Antibody variants against a DUF59 domain-containing protein

The target is a bacterial DUF59 domain-containing protein.

Target sequence: MSEEKKSDAQEITVETVREALRAVMDPELHLDVITLGLIESIDLEAEPVDVKMLLTTPFCPYGPWLVQQVKDVAEHACGRAVKVEVLPKQWSPEMMEDPSLLGFF

Starting antibody Fv, with H: marking heavy-chain residues, L: light-chain residues and no prefix the target's, each chain numbered sequentially: VH: QVQLVQSGAEVKKPGSSVKVSCKASGGSQSPRGSSWVRQAPGQGLEWMGGINLYKGTTNYAQKFQGRVTITADESTSTAYMELSSLRSEDTAVYYCARYSYDPGHILEMRLVWGQGTLVTVSS VL: AIRMTQSPSSVSASVGDRVTITCRASQGIGNRLAWYQQKPGRAPKLLISTNYILQSGVPSRFSGGGSGRGFTLTISSLQLEDFATYYCQQKLDKNRTFGQGTKVEIK

Predicted structure:
């Protein structure tokens, strides 16, 4: 829960950044990085803002591009510099918001 | 490889409850969840709910909220669906579904179904 | 609640025909749509998820189309084993509503 003073009517929170990241689509699976459960954490207290994410497979050929899209969208959403780290953690479908979208339970 | 075996057919009286089991066997991985669908005779499919053991969550269709409970026992690889306050319109075949996939190859996943369990509700 | 309406209710076709089944949602559902095949006396089989993802072991003659509210399942060259009832399902909300089904009969 963070509050930032802005002259605009909007407050920047982890949730507002997560909602913005729904614009970042995995090009193979046709689902966004939030729906897929690829965004592990967003730390707005860090400078630069720290975003930790996963990739659906090791050595994903779209990995560097997807990371850059996450960085760019998160920076636009929060108005601050963002650092993105790809975690070595193995993604699994149970991490999705709704695994049934890909045919899982 | 993975096979799902459901408990046998049941005949129930109105107002009672039924608990259908769905045991997974033969796979290299324990499924981390299940989904349940029913089909009344001569009718279409109806989604009831599901459980995600990784997230620890259940979701139920509004129609069944308050009457359905879906649980799982990972140690026996068995999922359960319990439907209470049975009515004649609950007469249906009840299916469980669970996932089978090869880690790292998510596009090779497939949804595996149990054989179905006929539950007949009559006085 | 989101209603899913399939058309036609049934279709008779010959082996080799192109068959198209339509599913319409009462509101926009994006790509949150799945297609199932069910043969008499058997459990359903998931064919397509997220309108695009053909499930493992499903023949390439099956494809999904459309978006938003209007969706199609196409069988490009009907085979004898494709005699079945087909259901769409929306997965946007927790009701996960199925359409009423379309029966495909082989002439």

All structures and binding outcomes here are computed predictions, not measurements.

H:Y99H replaces a CDR-H3 tyrosine lying against Phe104 and Phe105. Is the variant predicted to bind worse than its parent, the starting design? No, about the same, so the parent stays. Histidine keeps both contacts and hydrogen-bonds to Glu94, suggesting that either ring can serve here.

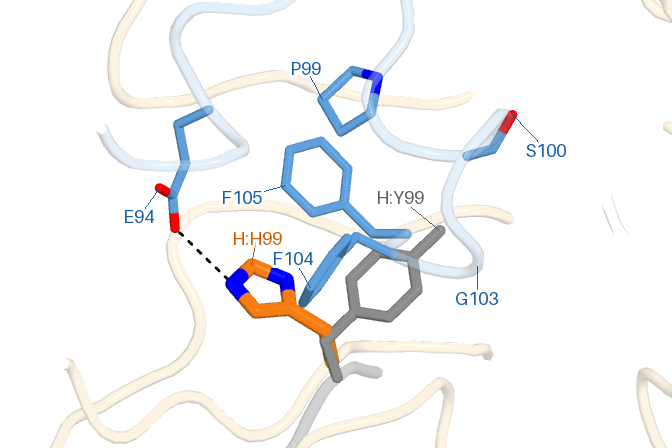
H:Y99H near Glu94, Phe104 and Phe105, with the old side chain gray, the new one orange and target residues blue. Dashes in these pictures mark polar contacts in a single prediction; a bond that most other predictions lack is treated as absent in the text.

L:R32S removes a CDR-L1 arginine that hydrogen-bonds to Thr35 and touches Leu101. Would predicted binding be unaffected? No, it rises, and this variant becomes the parent. Serine makes no lasting contact, but the pose shifts: H:Tyr54 now hydrogen-bonds to Lys89, and H:Lys55 to the Met96 and Glu97 backbone. The long arginine may have obstructed this arrangement.

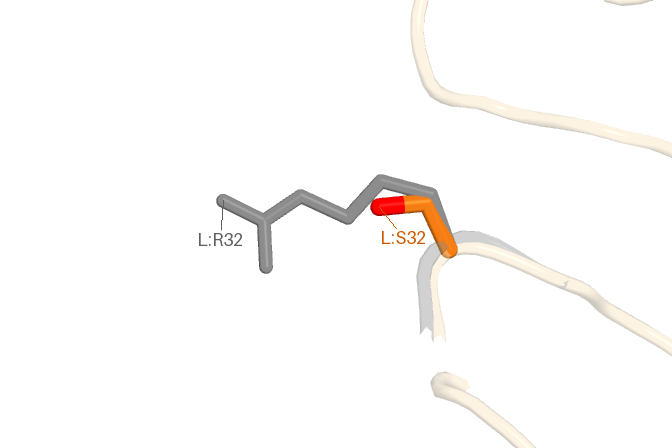
L:R32S, with the old binder overlaid on the new pose and no target residue near enough to draw.

H:S34L and H:G104N enlarge residues that only graze Phe105 and Thr57, respectively. Is this expected to be a better binder than the parent? No, a far poorer one, with no reliable pose. Crowding at the base of CDR-H1 is one possible cause, but the mutations cannot be separated.

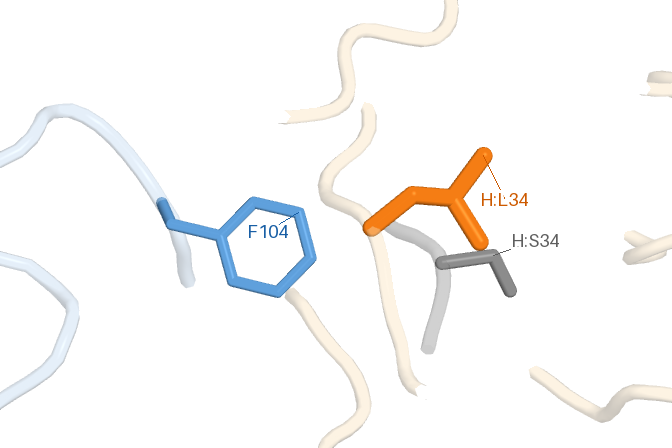
H:S34L beside the target's Phe104.

L:R96K changes a CDR-L3 arginine resting on Phe105. Is modelled binding worse? Yes, far worse, and the model cannot place the antibody with confidence. Both residues are positive, so arginine's flat guanidinium group, well suited to lying against an aromatic ring, may matter more than charge alone.

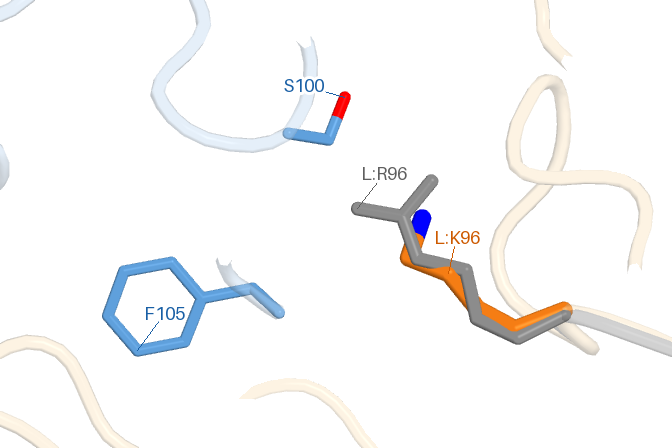
L:R96K near Ser100 and Phe105, overlaid on the parent's pose.

H:R32Q and H:Y54K alter two neighbors of Glu94. The arginine touches it and bonds to it through the backbone, while the tyrosine covers Glu94 and Met95 and bonds to Lys89. Would the pair leave predicted binding unchanged? No, it drops. Glutamine only brushes Glu94, and lysine keeps Glu94 but loses Met95 and Lys89. New backbone bonds to Glu94 apparently do not compensate.

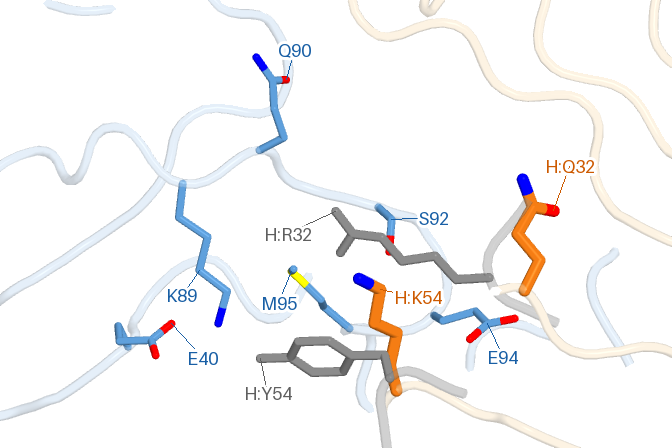
H:Y54K and H:R32Q near Lys89, Glu94 and Met95.

H:R32G strips that same arginine from Glu94, while H:L107V shortens a leucine at the fringe of Glu28 and Leu29. Does the model favor this variant over the parent? No, they are on par, and the parent stays. Glycine hardly reaches Glu94, though nearby backbone groups bond to it, and valine meets Thr57. The arginine seems dispensable, which casts suspicion on H:Y54K in the previous pair without proving it responsible.

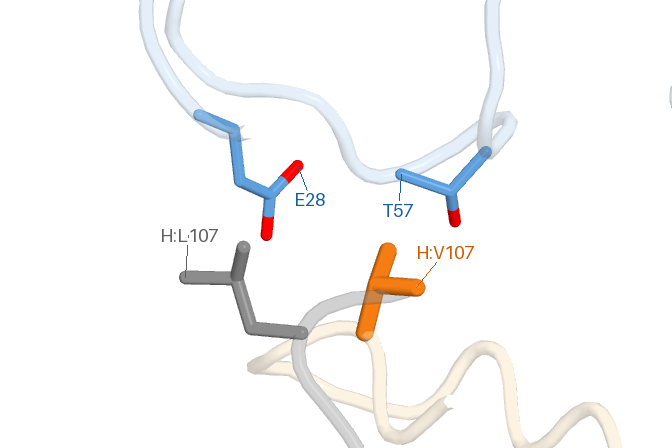
H:L107V near Glu28 and Thr57, with the old binder overlaid on the new pose.

H:L107F puts a ring in place of the leucine skimming Glu28 and Leu29. Is binding predicted to suffer? Yes, greatly, and no dependable pose emerges. Since valine was tolerated in a pair, this spot probably has room for an aliphatic side chain but not a bulky ring.

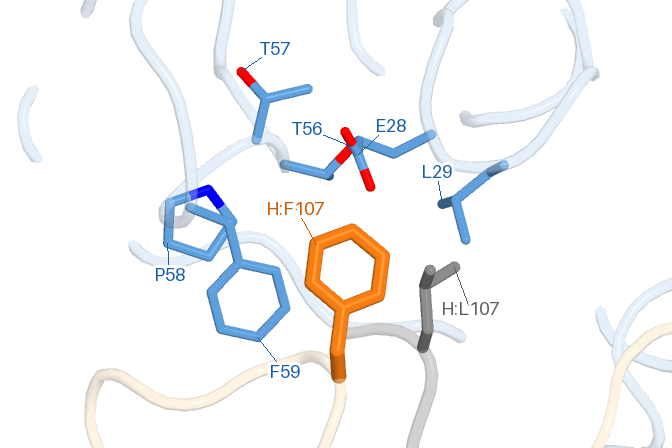
H:L107F near Glu28, Leu29, Thr57 and Phe59.

H:K55S removes the lysine bonded to the Met96 and Glu97 backbone, and H:Y101N removes a tyrosine lying on Pro93. Is computed binding unaffected? No, it falls steeply, leaving the pose uncertain. Serine is likely too short for those bonds and asparagine too polar to cover proline well; either could be responsible.

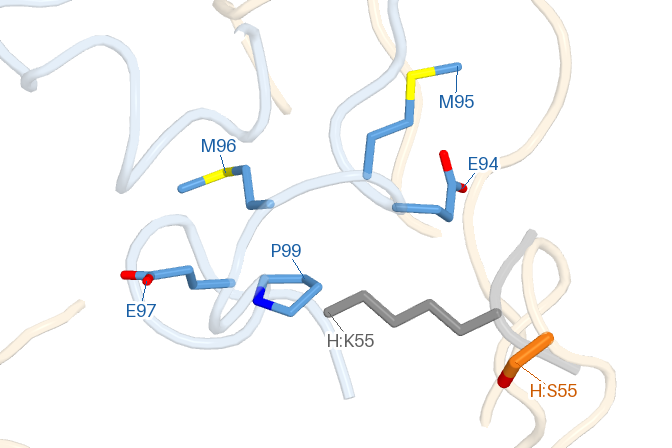
H:K55S near Met96 and Glu97, overlaid on the parent's pose.

H:Y101L swaps the tyrosine on Pro93, and H:G104F replaces the glycine just within reach of Thr57. Is this a better binder in the prediction? Yes, far better, and it becomes the parent. Leucine settles against Trp91 and Ser92, and the new phenylalanine meets the target's Phe59. Added hydrophobic contact plausibly explains the gain, though neither mutation can claim it alone.

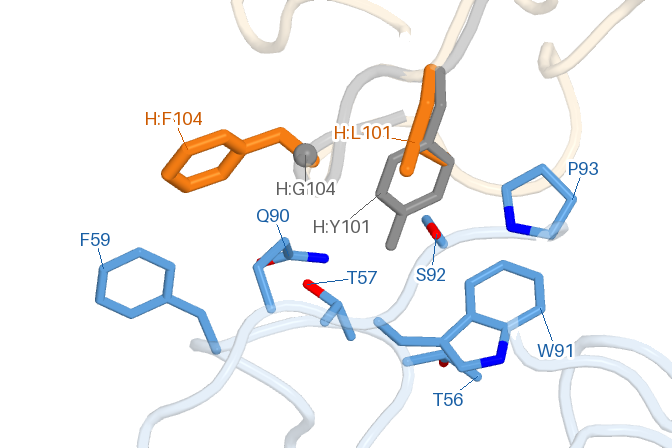
H:Y101L and H:G104F near Phe59, Trp91, Ser92 and Pro93.

H:R32S and H:S35R change residues now only marginally in contact with Glu94 and Phe105, respectively. Is the variant expected to bind worse? Yes, far worse. Serine remains marginal, while the new arginine lies against Phe104 and Phe105 and bonds to the Phe104 backbone. Yet H:Tyr99 loses Phe105, H:Leu101 loses Ser92 and H:Pro103 loses Gln90, so the arginine may be disrupting CDR-H3 packing.

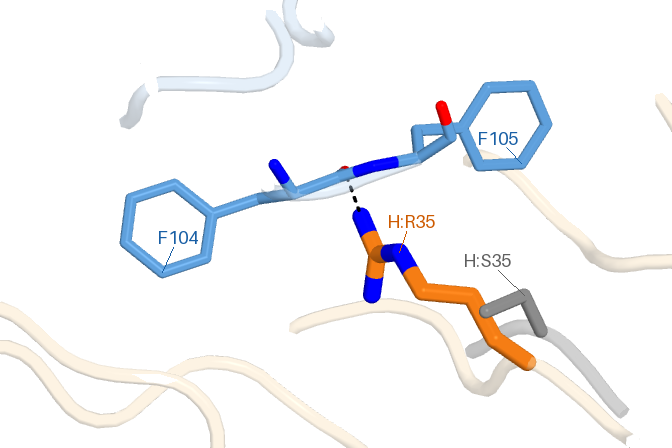
H:S35R beside the target's Phe104 and Phe105.

H:K55R exchanges the lysine bonded to the Met96 and Glu97 backbone, and H:Y99L replaces a tyrosine now spanning Ser92, Pro93, Glu94, Phe104 and Phe105. Would modelled binding stay the same? No, it drops sharply. Arginine bonds to the Met95 and Met96 backbone instead, and leucine retains only Pro93 and Phe104. Given that histidine was tolerated, losing the ring is a plausible cause, but it is not isolated.

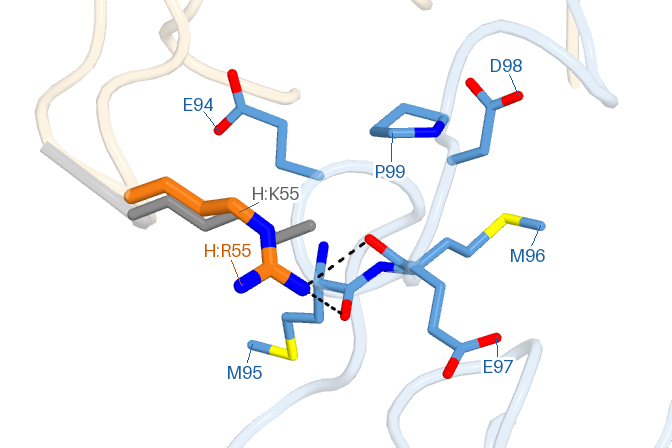
H:K55R near Met95, Met96 and Glu97.

H:Y99R replaces the same broadly contacting tyrosine, while H:L111S removes a leucine resting on Phe104. Does the prediction put this variant ahead of the parent? No, far behind, without a trustworthy pose. Together the mutations bring charge and polarity to the target's phenylalanines, which probably prefer nonpolar cover.

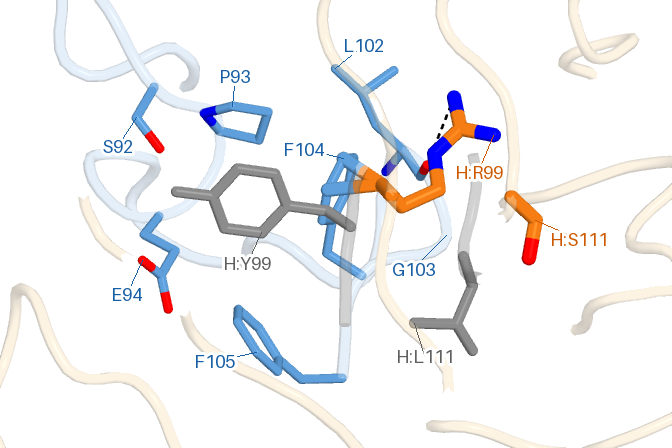
H:Y99R and H:L111S near Pro93, Glu94, Phe104 and Phe105.

H:S34D and H:R110A change residues that scarcely reach Phe105 and Phe104, respectively. Is predicted binding weaker? Yes, much weaker, and the antibody finds no convincing placement. Such faint contacts do not explain the loss; these residues may instead support the loops' shape.

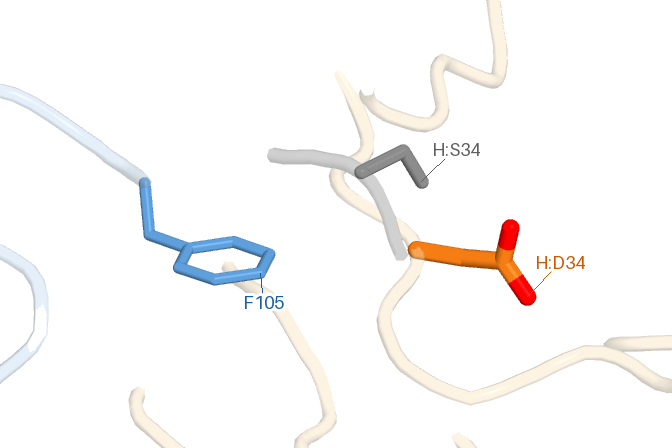
H:S34D beside Phe105.

L:S32R restores the original arginine where serine has no persistent target contact. Is binding expected to be unaffected? No, it falls greatly. Arginine touches Leu101, but H:Gly33 and H:Asn52 lose contacts with Glu94, and H:Lys55 loses its bond to Glu97. This single reversal supports the idea that a long side chain here hinders the heavy chain's fit.

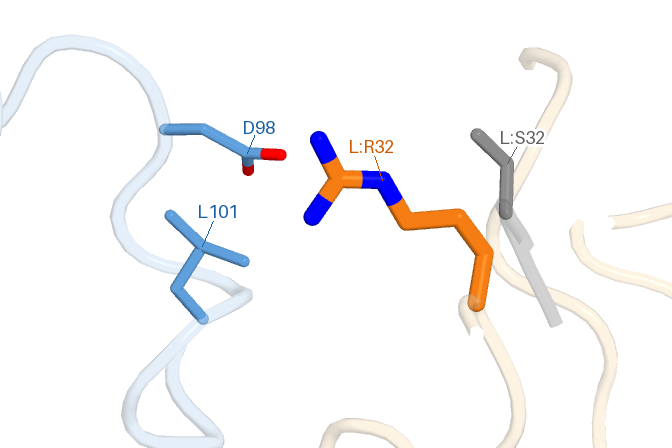
L:S32R near Asp98 and Leu101.

H:G33L replaces a glycine whose backbone bonds to Glu94, and L:I53R replaces an isoleucine lying on Leu101 and Leu102. Is the variant predicted to outdo the parent? Yes, it binds better in the model and becomes the parent. Leucine nestles among Pro93, Glu94, Pro99 and Phe105. Arginine keeps Leu102, reaches Leu31 and bonds to the Leu29 backbone. Filling a largely nonpolar gap and adding a polar anchor could both contribute.

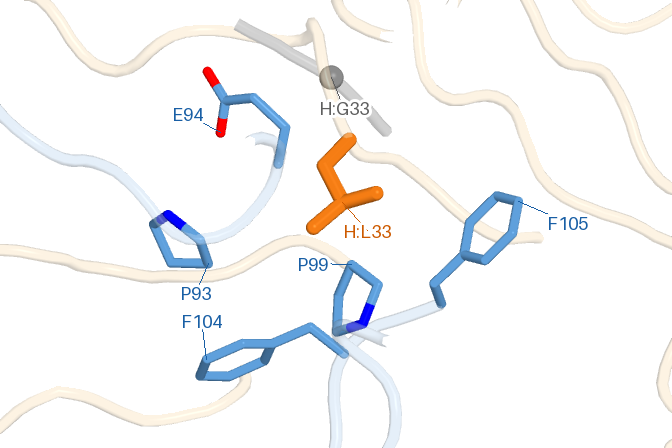
H:G33L among Pro93, Glu94, Pro99 and Phe105.

H:S30R changes a serine at the edge of Glu94, and H:N52R changes an asparagine that bonds to the Glu94 backbone and touches Glu94 and Phe105. Is computed binding worse? Yes, and the parent stays. H:Arg30 finds no steady partner. H:Arg52 keeps the old contacts and adds Met96 and Pro99, but H:Tyr54 loses Lys89 and H:Tyr99 loses its packing on Glu94. The larger residue may displace its neighbors.

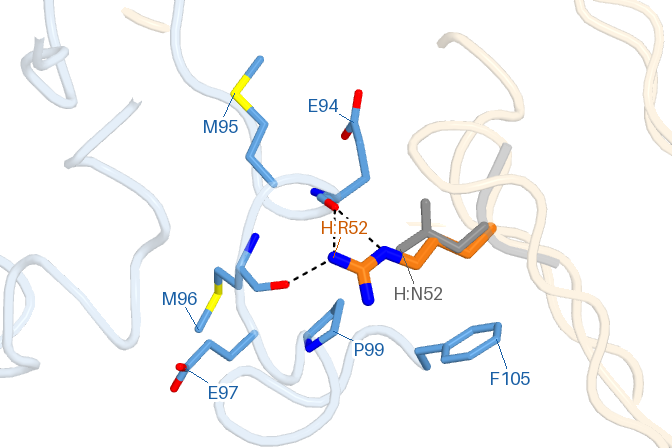
H:N52R near Glu94, Met96, Pro99 and Phe105.

The best design carries L:R32S, H:Y101L, H:G104F, H:G33L and L:I53R. It has a confidently modelled interface and is predicted to bind far better than the start.

Final sequence: VH: QVQLVQSGAEVKKPGSSVKVSCKASGGSQSPRLSSWVRQAPGQGLEWMGGINLYKGTTNYAQKFQGRVTITADESTSTAYMELSSLRSEDTAVYYCARYSLDPFHILEMRLVWGQGTLVTVSS VL: AIRMTQSPSSVSASVGDRVTITCRASQGIGNSLAWYQQKPGRAPKLLISTNYRLQSGVPSRFSGGGSGRGFTLTISSLQLEDFATYYCQQKLDKNRTFGQGTKVEIK

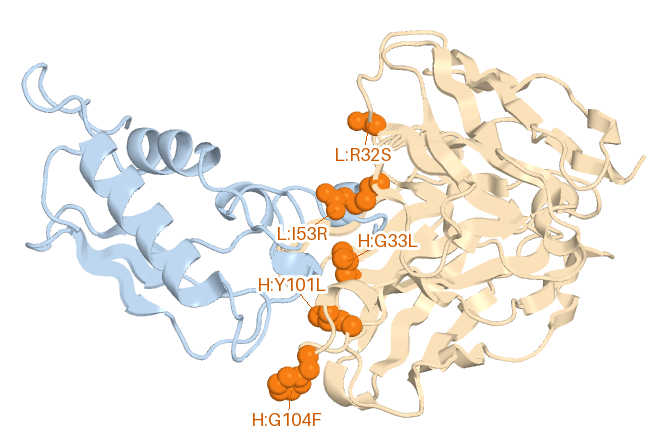
The whole final complex, with the target pale blue, the binder pale orange and side chains that differ from the start as orange spheres.

The predictions favor hydrophobic cover for the target's Pro93, Phe104 and Phe105, supplied by leucine at H:33, a ring at H:99, H:Met109 and H:Leu111. They also favor H:Phe104 against Pro58 and Phe59 together with H:Leu101 near Ser92. Polar partners complete the modelled interface: H:Asn52 at the Glu94 backbone, H:Tyr54 at Lys89, L:Arg53 at the Leu29 backbone, and L:Ser49, L:Thr50 and L:Gln55 along the backbone of Leu101 and Leu102.

Single mutations give the clearest predicted preferences: keep L:32 small, keep arginine at L:96 and avoid phenylalanine at H:107. Paired mutations argue more tentatively against enlarging H:Ser34, H:Ser35 or H:Asn52, replacing H:Lys55, or removing the rings at H:54 and H:99. In these models, a new contact can cost more than it gains when neighboring contacts are lost.